# Mutating a minibinder against a Roadblock/LAMTOR2 domain protein

The target is a Roadblock/LAMTOR2 domain-containing protein from Methanosarcinales.

Target sequence: MTTMNALNQTLSDLHVRAAIEASAIVSRNGVLITANAPKDASLFAAMAATMLGAAEITAEGLHRKVPDRMIVESRYGRLIVTGAGRKMLLATLINPNTNLGMVLVEIEKTTENIVNIVERIRKLN

Starting binder: NLLDFGGGDSLEDRIERAEDILRTLRRTRRLVREGKFTFFPFEDDEEEDRFFDFLLSLYAPARDRYRRELEEEEEEA

Predicted starting complex, target first:
């Protein structure tokens, strides 16, 4: 199974376990790696990276703690951006009716899978 | 460090990335306003404006601060 196929499967598994409207795996530079269901995935990826960077700026006056995630809410949905290791991000869009606590558990599992897939590739290469 | 995107990049690298982000934000804001891109279901134009204003208000001062820090390093060298 190629790295891309494994990452795609990880997103598919997330969508099966939670009511996810759209998701993407993104490099920290804002480059799309892969996505499931978003419109214009490349801009979705760029905005996700920008949002997590904003969380770090917001925390700048604090002893340089690295933020783990950023959540943006409206009446029509939530966008959650979570770090997945040092080089990747997971962006997830959910509708407002979705249980946030359960989704965050599934997101954490998914980011762990992403990290494991990437580390497996480093060892093989 | 998430903001440096390369784990301890130089001030020049951080300035360049901040400039790129600011340019992307302005372009994305225009596309969203024109209905040509949707990444988040904003309730109305006010919520959309507040979102983009917020991001710009973080990145523009951060870029300016990095520029000042670079000038200080160059003066000390």
């Amino acid at each position: 199974m190629t790295t891309m196929n494994a990452l795609n499967q990880t997103l598919s598994d997330l969508h099966v376990r939670a009511a996810i409207e759209a998701s993407a795996i993104v490099s920290r530079n804002g480059v799309l790696i892969t996505a499931n269901a978003p419109k214009d995935a490349s801009l979705f990826a760029a905005m996700a990276a920008t949002m997590l960077g904003a969380a770090e700026i917001t925390a700048e006056g604090l002893h340089r703690k690295v933020p783990d995630r950023m959540i943006v809410e409206s009446r029509y949905g939530r966008l959650i951006v979570t770090g997945a290791g040092r080089k990747m991000l997971l962006a997830t869009l959910i509708n407002p009716n979705t249980n946030l606590g359960m989704v965050l558990v599934e997101i954490e599992k998914t980011t762990e899978n992403i990290v494991n897939i990437v580390e497996r590739i480093r060892k093989l290469n | 460090n998430l903001l440096d995107f390369g784990g301890g990049d130089s001030l020049e690298d951080r300035i360049e990335r901040a400039e790129d982000i600011l340019r992307t934000l302005r372009r994305t804001r225009r596309l969203v306003r024109e209905g040509k891109f949707t990444f988040f279901p904003f309730e109305d134009d006010e919520e959309e404006d507040r979102f983009f204003d917020f991001l710009l208000s973080l990145y523009a001062p951060a870029r300016d601060r990095y520029r000042r820090e670079l000038e200080e390093e160059e003066e000390e060298a």

All structures and binding outcomes here come from a prediction model, not from measurement.

## Mutant 1

L3→Y, in the binder's first helix, leaves predicted binding essentially unchanged. The leucine has no lasting contact with the target, and the larger tyrosine only grazes target R28 and E56, apparently too lightly to matter. The starting design remains the current lead.

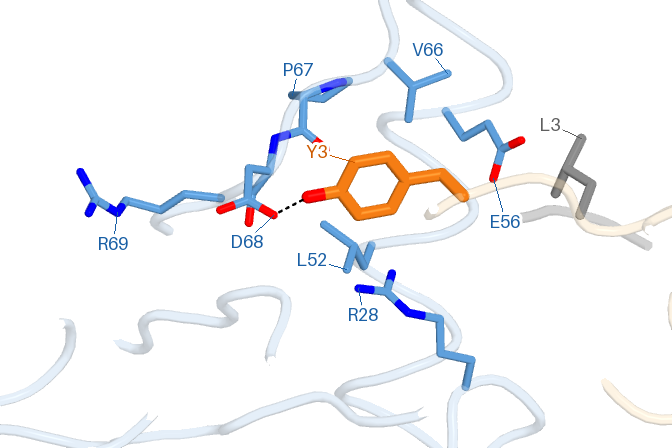
L3→Y near target R28 and E56, with the old binder laid onto the new pose, the old side chain gray, the new one orange and target residues blue. The close-ups each come from a single predicted structure, whose polar contacts are dashed; the description keeps to bonds found in a majority of the models.

## Mutant 2

N1→D/F37→L is predicted to bind about as well as the current lead. The binder's first residue stays clear of the target either way. In the loop after helix 2, F37 rests against target D40 and L43, whereas leucine reaches only L43, and binder T28 trades target M47 for L43. A smaller hydrophobic side chain seems tolerable at 37, but neither mutation is kept.

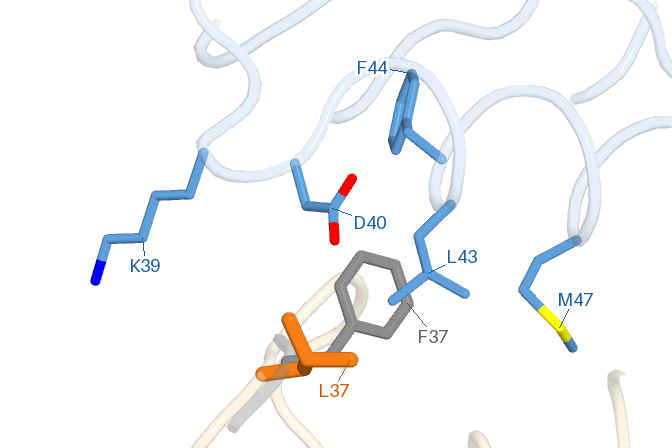
F37→L beside target D40, L43 and F44.

## Mutant 3

With S10→T/L11→P/T28→I, predicted binding is stronger. Binder positions 10 and 11, where helix 2 begins, are off the interface before and after. Further along that helix, T28 touches target M47, while isoleucine covers both L43 and M47. Binder F52 also gains M47. Replacing a hydroxyl with hydrocarbon suits this greasy patch, though the other two mutations could contribute by shaping the start of the helix. All three enter the current lead.

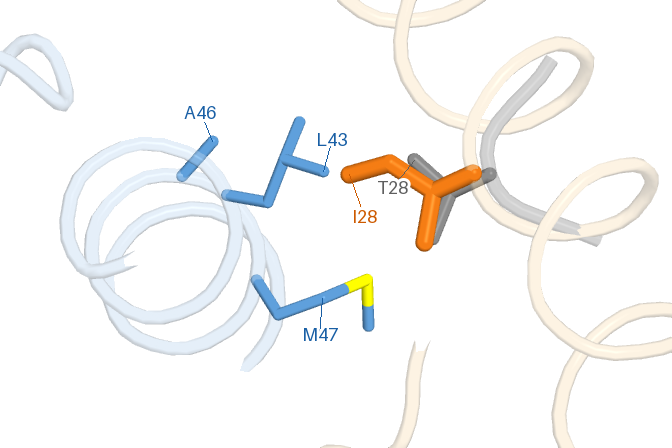
T28→I with target L43, A46 and M47.

## Mutant 4

E43→F/Y59→A is predicted to bind worse. Binder E43, in the loop, makes a salt bridge to target R75 and a hydrogen bond to its backbone. Phenylalanine can make neither and lies against target V72 and S74 instead. In helix 3, Y59 hydrogen-bonds to the backbone at target T50 and A54 and leans on I57, while alanine only skims that helix.

The binder moves, gaining a salt bridge from its R17 to target E56 but losing the backbone hydrogen bond from its P41 to target S74. Either mutation could be responsible, since each removes a polar anchor. Both are dropped.

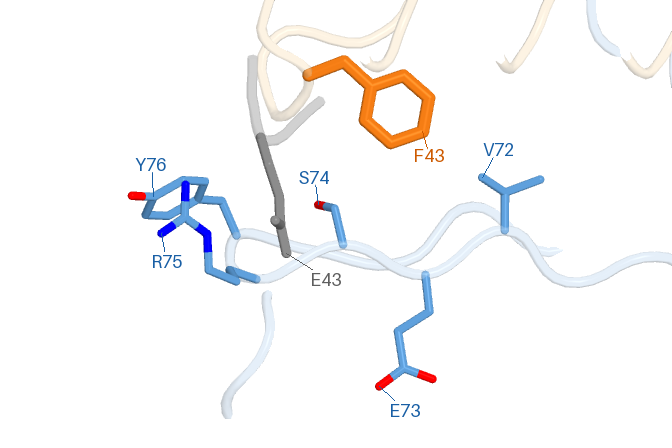
E43→F against the target segment from V72 to Y76.

## Mutant 5

Predicted binding is far weaker for F40→V/L55→M/L58→K, and the model cannot place this binder reliably. In the current lead, the loop residue F40 spreads over target V72 to S74 and G77 to L79, an area valine is probably too small to cover. In helix 3, L55 brushes target M47, T50 and A54, and L58 meets A54 and I57, a nonpolar surface that may not suit lysine. The blame cannot be divided, and the mutant is discarded.

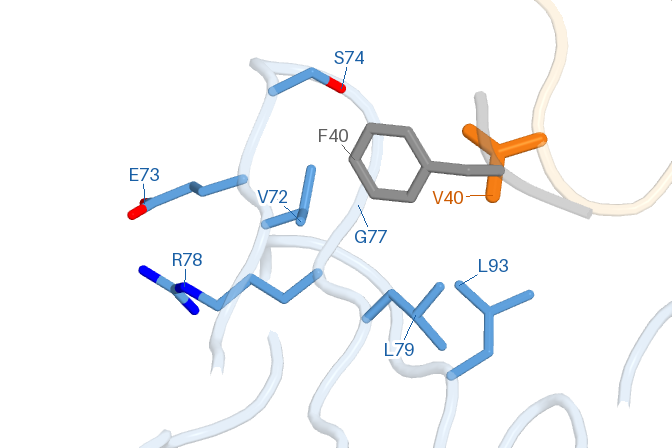
F40→V near target V72, S74 and L79, with the mutant laid onto the earlier design's pose.

## Mutant 6

L2→N/L58→A is predicted to bind more tightly. Binder L2 touches target N29, A49 and G53 and makes a backbone hydrogen bond to E56, all of which asparagine gives up. Alanine at 58 keeps target A54 but lets go of I57. The gains appear elsewhere in helix 3, where binder F51 reaches target V72 and binder F54 reaches M70. A smaller residue at 58 may let these rings settle onto the target's strand, although releasing the N-terminus could also help. This mutant becomes the current lead.

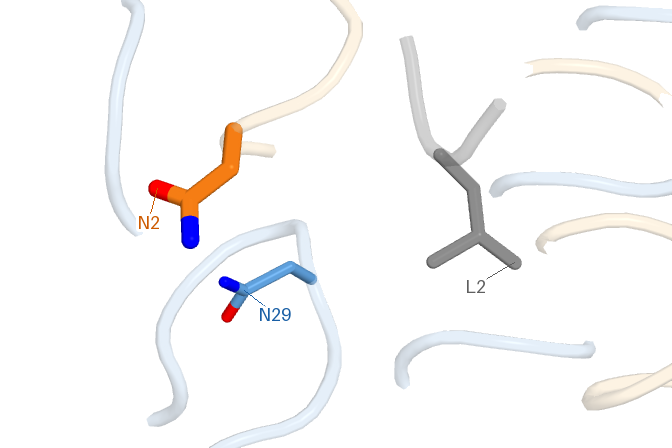
L2→N near target N29, with the old binder laid onto the new pose.

## Mutant 7

L25→Y/E47→N is far inferior by the score, with no trustworthy model of the complex. L25, in binder helix 2, fits against target M47 and T50, where a bulky ring with a hydroxyl may be hard to accommodate. Binder E47, in helix 3, only brushes target E73 and S74, but asparagine favors helices less and could also do harm. Neither mutation is carried forward.

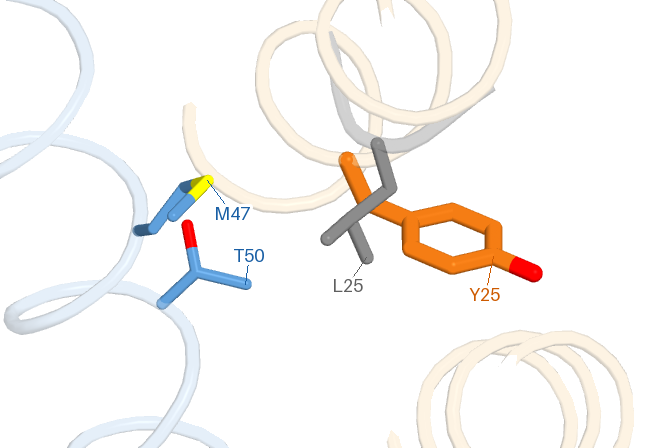
L25→Y beside target M47 and T50.

## Mutant 8

For L3→Y/E47→Q, the predicted effect is positive. Neither residue at binder position 3 holds a contact, and glutamine at 47 grazes target E73 and S74 just as glutamate does, so the contacts do not explain the gain. Removing a negative charge near target E73 might ease repulsion while keeping a helix-friendly side chain. L3→Y alone is neutral in mutant 1, but that is a different background, so the credit stays uncertain. Both join the current lead.

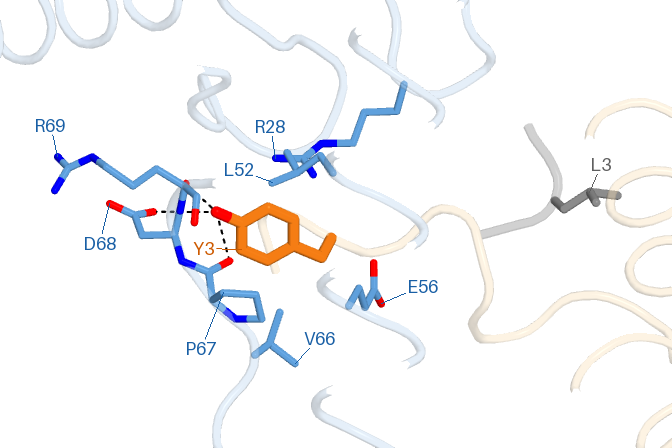
L3→Y near target R28 and E56, with the old binder laid onto the new pose.

## Mutant 9

F37→N/F39→A/L55→S is predicted to bind far more weakly, and its position on the target becomes uncertain. In the current lead, the binder's loop lays F37 on target D40 and L43, and F39 on F44, M47 and L79. Binder L55 lightly touches the target helix around M51. All three replacements are smaller and less hydrophobic, which probably leaves this largely nonpolar surface poorly covered. The current lead stands.

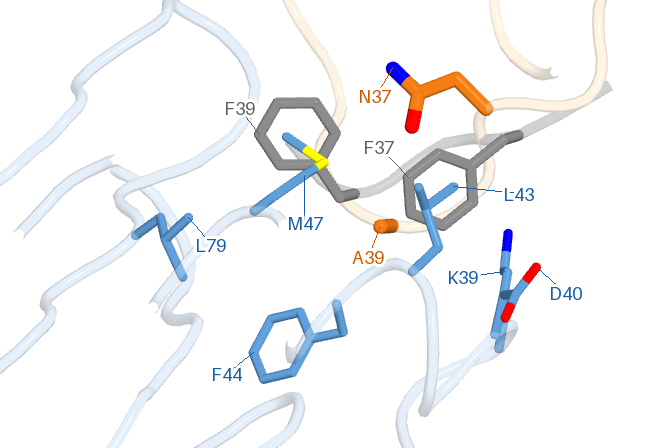
F39→A and F37→N with target L43, F44, M47 and L79.

## Mutant 10

F37→A/L55→F/Y59→D is predicted to bind much worse, again without a dependable placement. Alanine removes the ring lying on target D40 and L43, and phenylalanine adds bulk at binder position 55, near target M51. Aspartate puts a short, charged group where Y59 spans target T50 to I57 and bonds to the backbone. This fits mutant 4 in suggesting that the tyrosine matters, though neither isolates it. None of the three is kept.

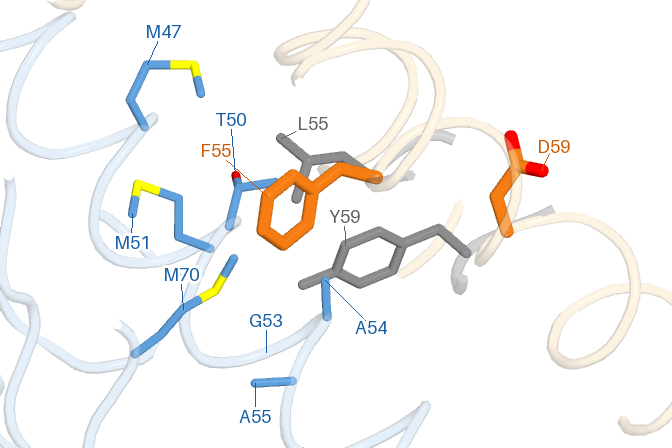
Y59→D and L55→F near target T50, M51 and A54, with the mutant laid onto the earlier design's pose.

## Mutant 11

The predicted effect of Y3→L/A58→L, which restores two starting residues, is strongly negative. Binder position 3 stays off the target, and leucine at 58 touches target A54 as alanine does. However, binder F54 loses target M70, a contact that appears with alanine in mutant 6. That points toward a small side chain at 58, without excluding a role for position 3. The current lead keeps Y3 and A58.

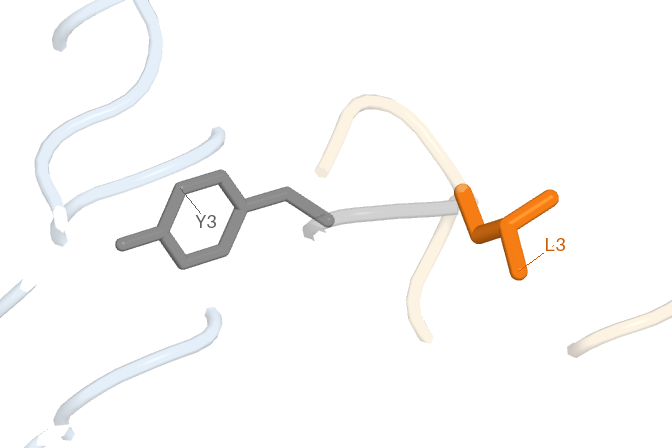
Y3→L, with the old binder laid onto the new pose and no target residue close enough to draw.

## Mutant 12

I21→G, in binder helix 2, is superior by the score. Isoleucine and glycine both make only glancing contact with target T50, but the rest of the helix rearranges its contacts. Binder T24 gains target T50, I28 moves from L43 to A46, and L31 takes up L43, while L25 loses M47. Glycine usually destabilizes a helix, so the likely benefit is room for helix 2 to seat differently. This single mutation is carried into the current lead.

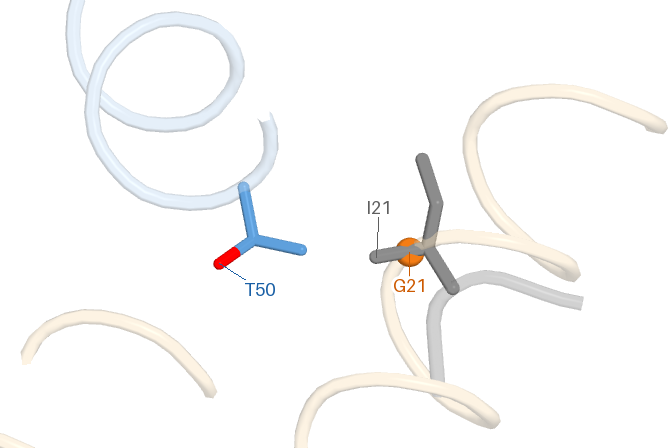
I21→G opposite target T50.

## Mutant 13

P41→K, in the binder's loop, makes predicted binding weaker. Lysine preserves both the backbone hydrogen bond to target S74 and the contact with Y76, but its neighbors move. Binder F39 leaves target M47 and L79 for A22, F37 swaps target D40 for M47, and T38 gains a hydrogen bond to target K39. Proline's rigid backbone probably holds the nearby rings in a better arrangement. P41 stays.

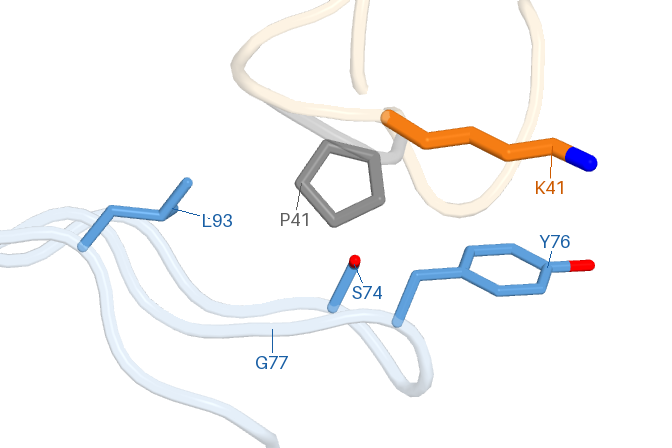
P41→K beside target S74 and Y76.

## Mutant 14

N1→S/D4→G/A18→T is level with the current lead by the score. Binder position 1 remains free, glycine at 4 in helix 1 loses a faint contact with target R86, and threonine at 18 in helix 2 picks up an equally faint one with target I57. These positions look peripheral, and the mutations are not kept.

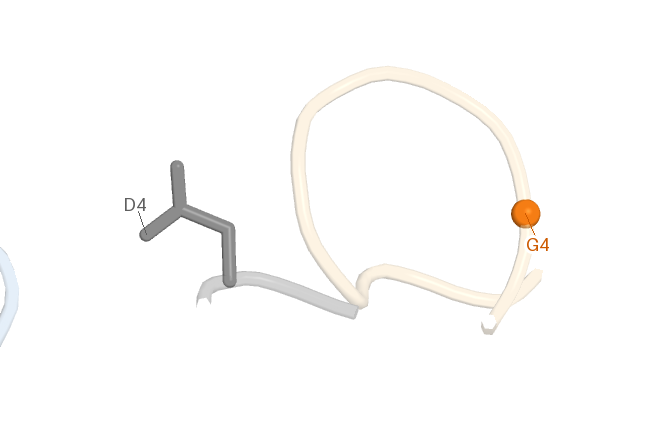
D4→G, with the old binder laid onto the new pose and no target residue within drawing range.

## Mutant 15

N1→S/E72→A has no appreciable predicted effect. Neither the binder's first residue nor position 72, late in helix 3, engages the target before or after, which fits the result. The current lead is unchanged.

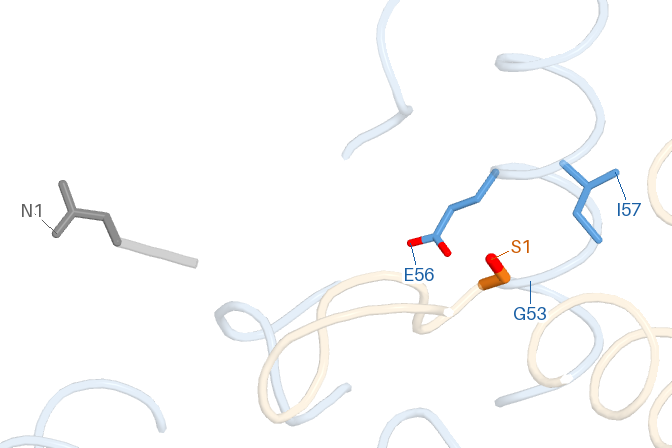
N1→S near target G53, E56 and I57, with the old binder laid onto the new pose.

## Mutant 16

Predicted binding stays about the same with Y3→I/Y66→W. Binder position 3 again makes no lasting contact, and its tolerance of isoleucine suggests tyrosine is not essential there. In helix 3, Y66 lies against target E60 and hydrogen-bonds to it. Tryptophan instead covers target I57, which binder A62 loses. The exchange appears roughly even, and neither mutation is kept.

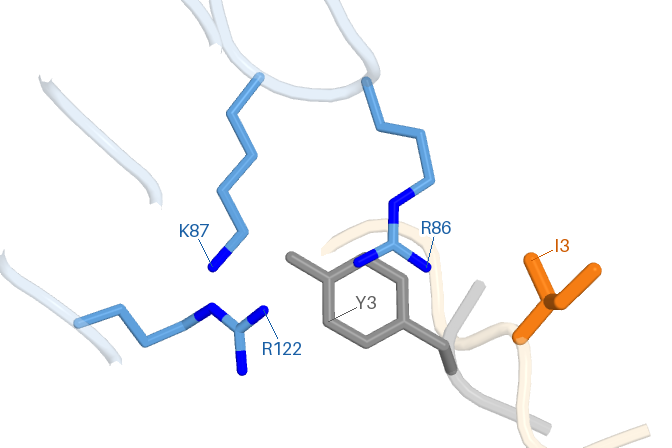
Y3→I near target R86, K87 and R122.

## The final design

The best design is mutant 12, which carries L2→N/L3→Y/S10→T/L11→P/I21→G/T28→I/E47→Q/L58→A. It is predicted to bind far better than the starting design, and its interface is modelled with confidence.

Final binder: NNYDFGGGDTPEDRIERAEDGLRTLRRIRRLVREGKFTFFPFEDDEQEDRFFDFLLSAYAPARDRYRRELEEEEEEA

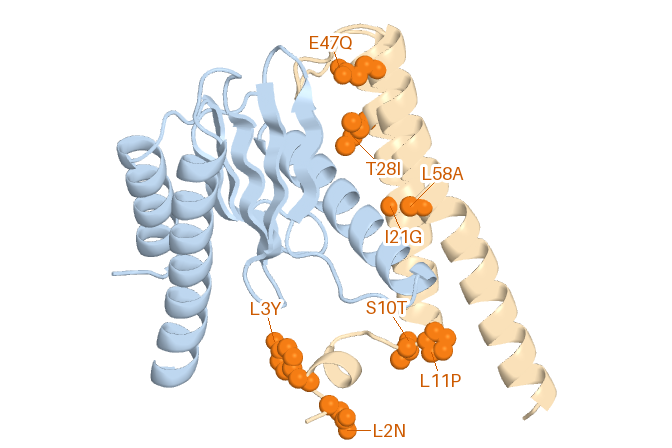
The final complex, with the target pale blue, the binder pale orange and the side chains that differ from the start as orange spheres.

## What this target wants

The predictions favor hydrophobic cover for the target helix around L43, F44, M47 and M51. The binder supplies I28 and L31 from helix 2, F37 and F39 from the loop, and F51, F52 and L55 from helix 3. Leucine is tolerated at 37. On the target's strands they favor aromatic rings, with binder F40 across V72 and L79, F51 on V72 and F54 on M70, and a proline at 41 that seems to steady the loop.

Polar groups are favored where they have a partner: binder E43 with target R75, and binder Y59 with the backbone at T50 and A54. Binder R65 and Y66 meet target E60, though the Y66 hydrogen bond looks replaceable. Neutral glutamine may suit binder position 47, near target E73.

Small residues are favored at binder position 21, facing target T50, and probably at 58, facing A54. The predictions argue against bulk there and perhaps at 25, against shrinking the loop's phenylalanines to small or polar residues, and against losing P41, E43 or Y59. Of these, only the effects at 21 and 41 rest on single mutations.